Student: The site on this DUF503 domain-containing protein from Chloroflexota is mostly beta sheet, with aliphatic side chains lying beside polar and charged ones. How does a helical minibinder cover such a mixed surface?

The target sequence: MAIGLLTLHLSIPDCHSLKQKRSRVQPIIARLHREFNIAAAETGRLDQHEEALIQCAALSTNNGEVQAFLQKVVDFTASHWPDIEILQYRIECV

The starting binder: MSAAERRHEELARALLRLAQTGSPEAPREVMRAWRRLTPEEKARYETAVEVVMLAQGFELPPNQ

Tutor: It starts with helix 1 against target Met1, Ile3 and Leu59, and helix 3 across the strands. Every structure and binding effect here comes from computation, not experiment.

Student: What is the verdict on the first trial, E9V, L15S and Y45F?

Tutor: Very unfavourable; predicted binding drops sharply. Originally, binder Glu9 hydrogen-bonds to the target's Met1 backbone, Leu15 meets target Leu59, and Tyr45 covers target Ile3 and Val94. The variant cannot be placed reliably, so its contacts are unknown. The starting design remains the current lead.

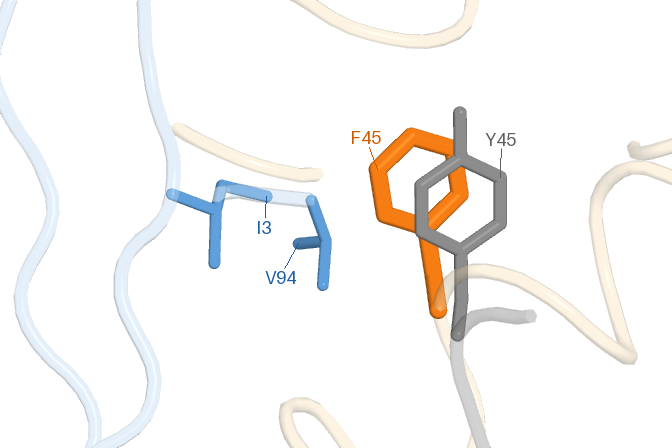
Y45F near target Ile3 and Val94, with the old side chain gray, the new one orange and target residues blue. These views use one predicted model apiece and draw its polar contacts as dashes; only those that persist from model to model count as bonds in the text.

Student: Would R44M with L54R bind better or worse?

Tutor: Worse, by prediction. Binder Arg44 rests on target Val94 and Leu54 on target Ala41, whereas their replacements only graze the surface. Binder His8 and Glu9 also lose their hydrogen bonds to the target's Met1 backbone.

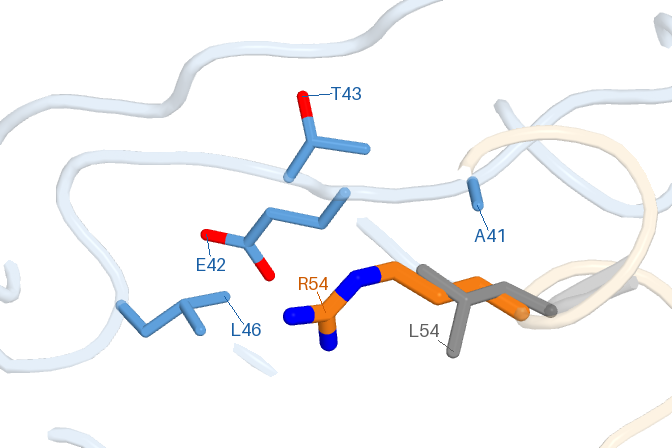
L54R near target Ala41, Glu42, Thr43 and Leu46.

Student: Do A19M and T47E tend to improve or spoil binding?

Tutor: They improve predicted binding greatly, and both enter the current lead. Binder Ala19 has no lasting contact, but methionine reaches target Ile38, Ala39 and Leu59. Binder Glu47 keeps threonine's contact with target Leu5 and adds a hydrogen bond to target Gln55. Together, these gains probably outweigh repulsion from nearby target Glu92.

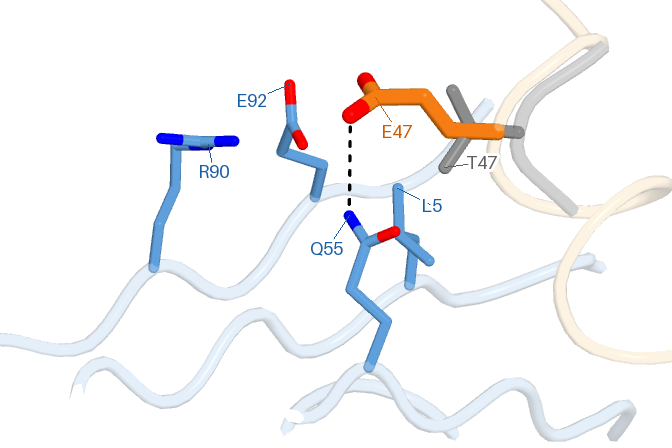
T47E near target Leu5, Gln55, Arg90 and Glu92.

Student: What verdict do L16Y and V51G get?

Tutor: Strongly unfavourable in the model, with no dependable bound arrangement. Binder Leu16 lies against target Met1 and Leu59, and Val51 against target Ala39, Ala40 and Gln55 through Ala57. Glycine may hollow out that central contact and loosen the helix, while tyrosine may crowd its site.

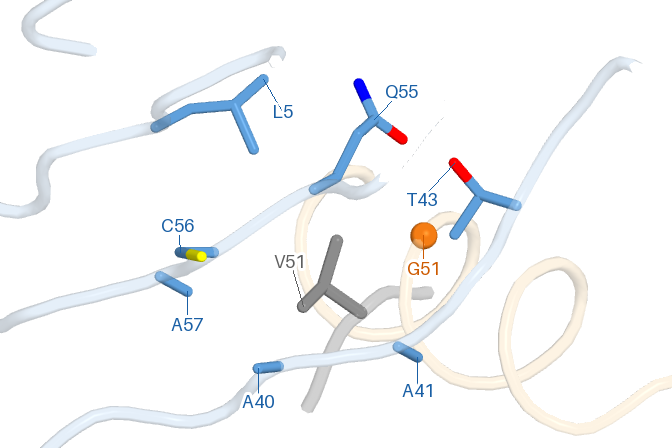
V51G laid onto the earlier pose, near target Ala40, Gln55, Cys56 and Ala57.

Student: Is binding better or worse with H8M, R36E and V51I?

Tutor: Predicted binding is worse. Binder Met8 touches target Met1 and Ile3 but cannot make histidine's backbone hydrogen bond. Binder Ile51 keeps most of valine's contacts, losing target Ala40, and position 36 stays outside the interface. Either lost interaction could matter.

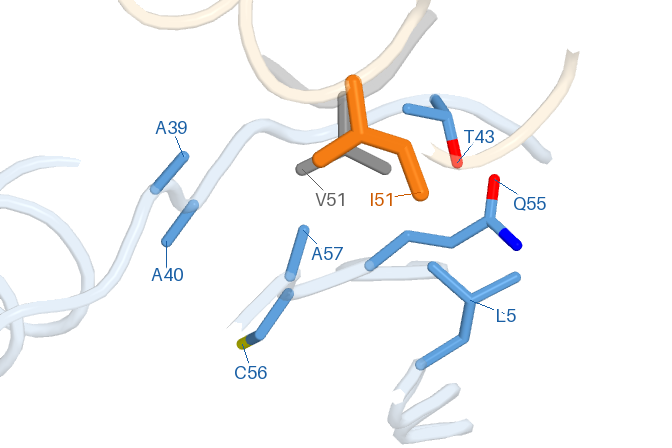
V51I near target Ala39, Ala40, Gln55, Cys56 and Ala57.

Student: Do P27A, E46G and A48V help or harm binding?

Tutor: They help, the prediction says, and all join the current lead. Binder Ala48 only brushes the sheet, whereas valine settles against target Ile3 and Leu5, although binder Val51 loses target Ala57. Better hydrophobic filling is plausible, but the other two changes, outside the interface, could contribute.

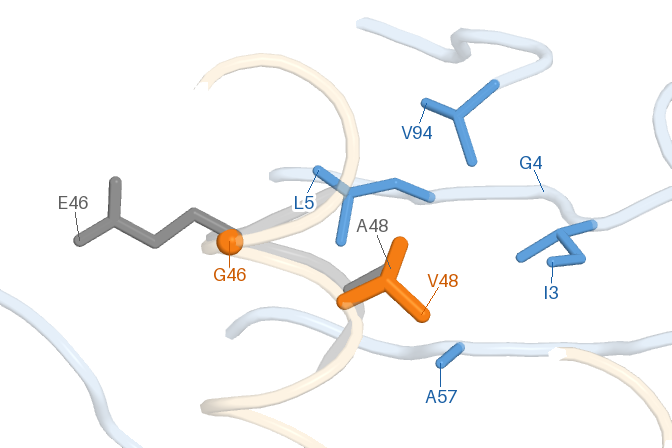
A48V and E46G, with target Ile3, Leu5, Ala57 and Val94.

Student: How would you judge L54D with A55Y?

Tutor: Unfavourable; computed binding falls. Binder Asp54 meets target Ala41 more closely than leucine does, and Tyr55 adds target His33 to alanine's contact with target Ala39. These gains do not explain the decline, though partly burying a carboxylate could be costly.

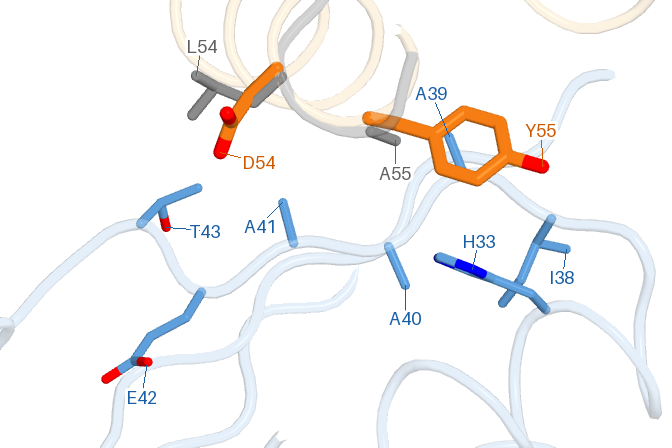
A55Y and L54D near target His33, Ala39 and Ala41.

Student: Would S23T, A26G and R36K make a better or worse binder?

Tutor: Neither; expected binding is about the same. These loop and helix 2 positions make no sustained target contact before or after, and the changes are not kept.

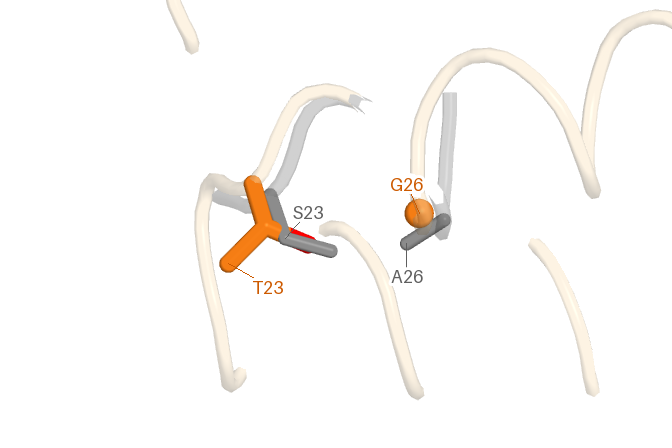
S23T and A26G, with no target residue close enough to draw.

Student: Do A12V and E50L improve or spoil binding?

Tutor: They spoil it in the model. Binder Val12 adds target Leu59 to alanine's contacts with target Met1 and Ile3, but binder His8 and Glu9 lose their backbone hydrogen bonds, perhaps because extra bulk shifts helix 1. Binder Leu50 also loses glutamate's faint contact with target Gln55.

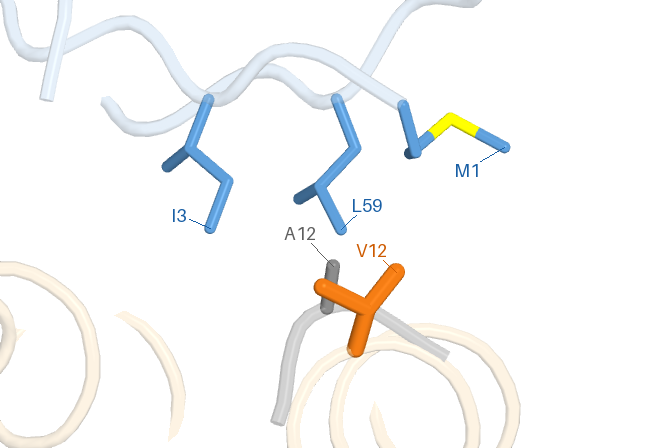
A12V near target Met1, Ile3 and Leu59.

Student: What is the verdict on E9D with E47F?

Tutor: Very unfavourable; predicted binding falls steeply. The binder's shorter Asp9 no longer bonds to the target's Met1 backbone. Binder Phe47 still touches target Leu5 but cannot hydrogen-bond to target Gln55, suggesting that hydrophobic contact is a poor substitute for these polar links.

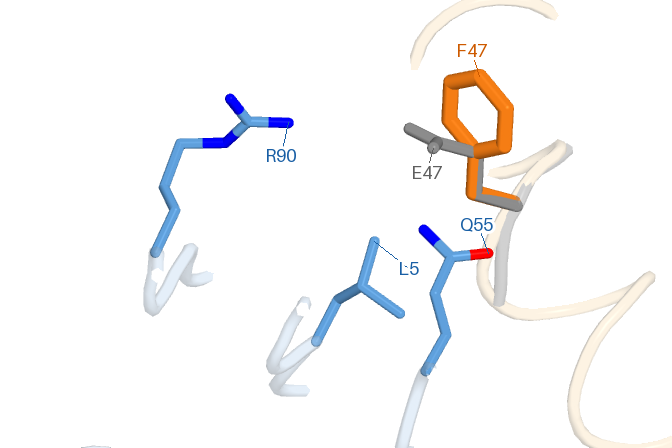
E47F near target Leu5, Gln55 and Arg90.

Student: Would the E40A, E50K and Q56N variant bind better or worse?

Tutor: About the same, as computed, so the current lead stays. Binder position 50 trades a light touch on target Gln55 for one on target Thr43, while binder positions 40 and 56 remain out of steady contact.

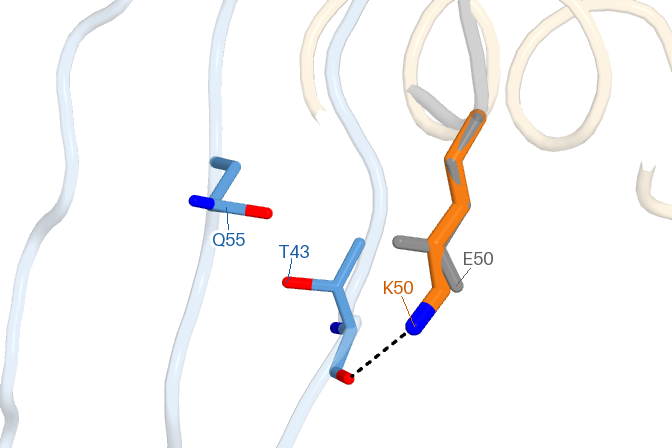
E50K near target Thr43 and Gln55.

Student: Do M19W and V48H tend to strengthen or weaken binding?

Tutor: They weaken predicted binding greatly. Binder Trp19 and His48 gain hydrogen bonds to the backbones of target Asn37 and Ile3, respectively. However, tryptophan gives up methionine's contact with target Leu59, binder Tyr45 loses target Ile3, and binder Val52 loses target Ala39. The rings may disturb the surrounding fit.

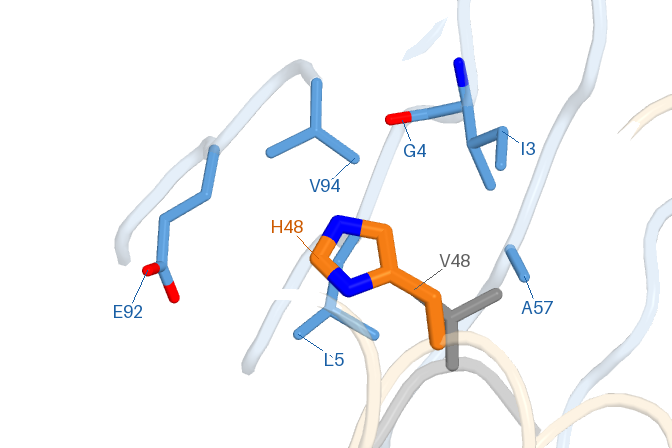
V48H near target Ile3, Gly4, Leu5 and Val94.

Student: How do you rate the trial of A26G, E50K and P61D?

Tutor: Neutral; modelled binding is flat, and nothing is kept. Binder Lys50 again skims target Thr43 instead of Gln55, and the other two positions do not engage the target.

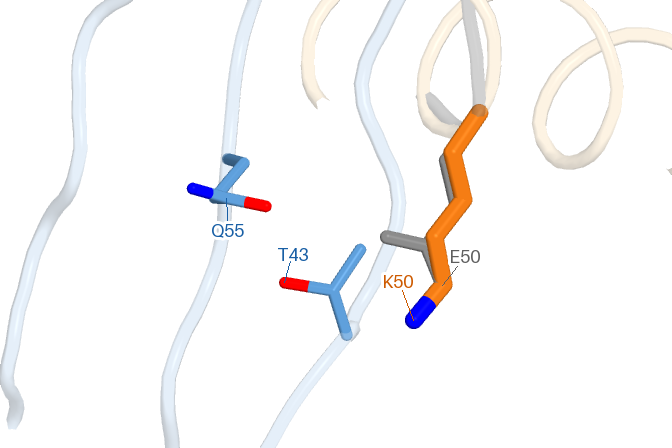
E50K beside target Thr43 and Gln55.

Student: Is binding better or worse with H8L, Y45F and E47D?

Tutor: Worse than the current lead, by prediction. Binder Phe45 preserves tyrosine's contacts, but Leu8 loses histidine's hold on target Met1 and Ile3, and binder Glu9 and Ala12 lose contacts too. Binder Asp47 retains target Leu5 yet seems too short to bond with target Gln55.

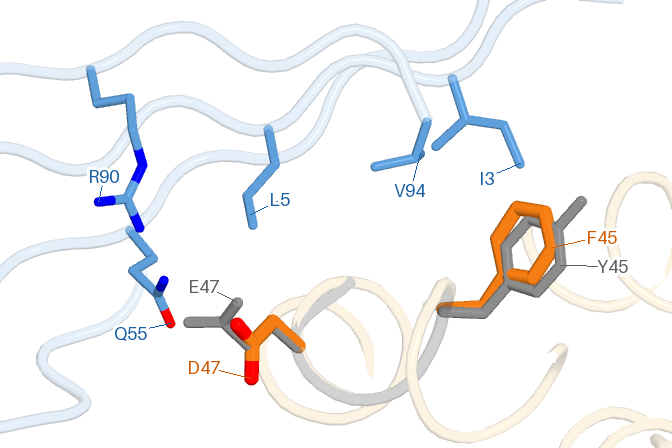
E47D and Y45F near target Ile3, Leu5, Gln55 and Val94.

Student: Do E9R and A55S improve or spoil binding?

Tutor: Seemingly neither, in the model, so they are not adopted. Binder Arg9 loses the hydrogen bond to target Met1. Binder Ser55 stays against target Ala39 and adds hydrogen bonds to target His33 and the Ala40 backbone. The effects may cancel, or both may be small.

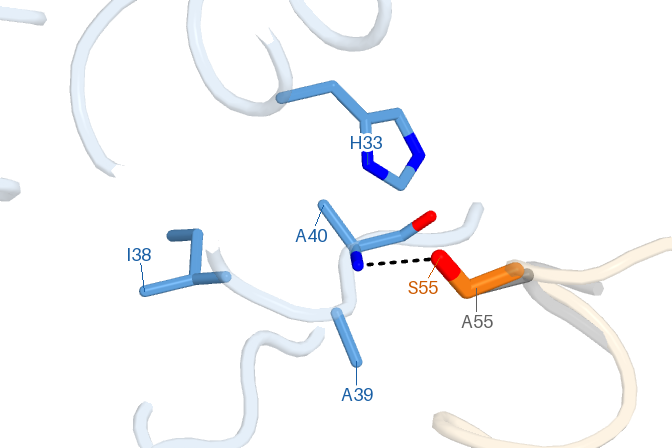
A55S near target His33, Ile38, Ala39 and Ala40.

Student: What verdict would you give A12F, V52R and A55L?

Tutor: Strongly unfavourable for predicted binding, with no trustworthy placement. In the current lead, binder Ala12 sits against target Met1 and Ile3, while binder Val52 and Ala55 meet target Ala39. Larger side chains, one of them charged, may prevent that close approach.

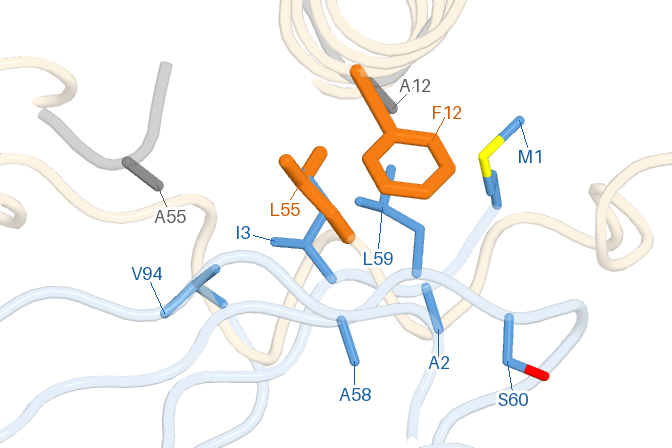
A12F and A55L laid onto the earlier pose, with target Met1, Ile3 and Leu59.

Student: Would the variant with E9M, R44K and L54F bind the target better or worse than the current lead?

Tutor: Worse, as modelled. Binder Met9 touches target Met1 without glutamate's hydrogen bond, Lys44 meets target Val94 more closely than arginine, and Phe54, like leucine, only skims the sheet. Binder Val51 loses target Ala40. These contacts identify no clear cause.

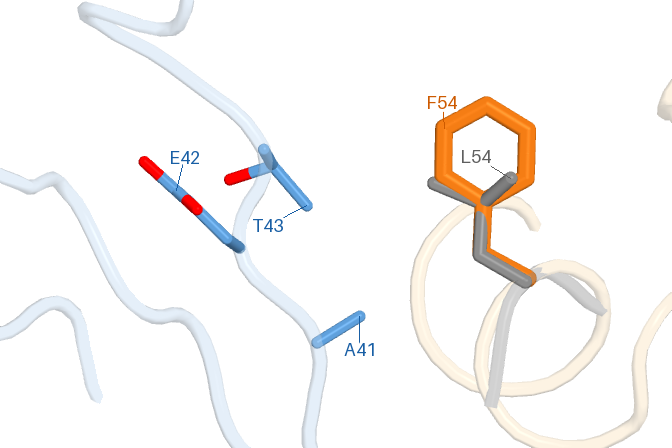
L54F near target Ala41, Glu42 and Thr43.

Student: Do M19K and R44W help or harm binding?

Tutor: They harm predicted binding severely, although binder Trp44 makes fuller contact with target Val94. Binder Lys19 bonds to the target's Asn37 backbone but loses target Ile38, and binder Val52 loses target Ala39. A charge probably suits this hydrophobic patch less well than methionine does.

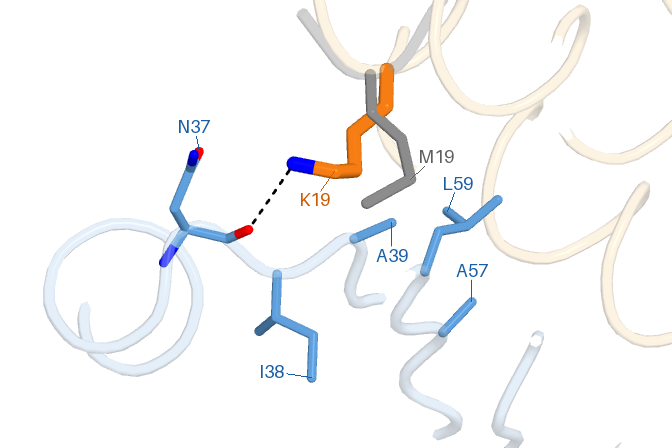
M19K near target Asn37, Ile38, Ala39 and Leu59.

Student: Which design is best overall?

Tutor: The one carrying A19M, P27A, E46G, T47E and A48V. Its interface is modelled with confidence, and it is predicted to bind far better than the start.

Its sequence: MSAAERRHEELARALLRLMQTGSPEAAREVMRAWRRLTPEEKARYGEVVEVVMLAQGFELPPNQ

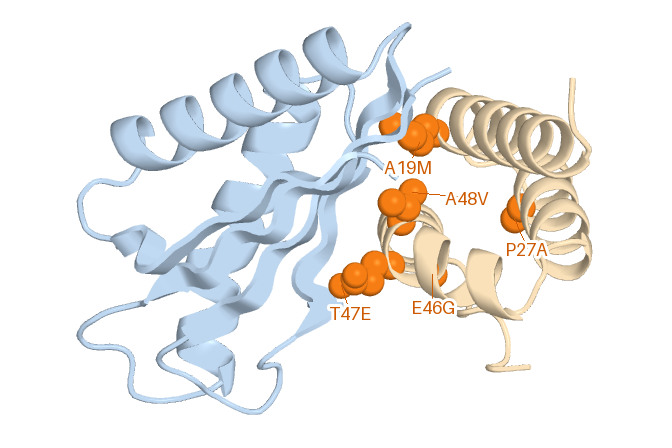
The final complex, target pale blue and binder pale orange, with side chains that differ from the start as orange spheres.

Student: What does this target want from a binder?

Tutor: The predictions favour moderately sized hydrophobic side chains against the sheet: binder Met19 on target Ile38, Ala39 and Leu59, Val48 on target Ile3 and Leu5, and Val51 and Val52 around target Ala39. Binder Tyr45 supplies a ring over target Ile3 and Val94. They also favour polar links from binder Glu47 to target Gln55 and from binder His8 to the target's Met1 backbone, with binder Glu9's bond less clearly needed.

Small residues appear to suit binder positions 12 and 55, with alanine at the former and alanine or serine at the latter. The predictions disfavour designs with tryptophan or lysine at binder position 19, histidine at 48, glycine at 51, or a residue at 47 that loses its hydrogen bond. Because each trial combines changes, these individual preferences remain inferences.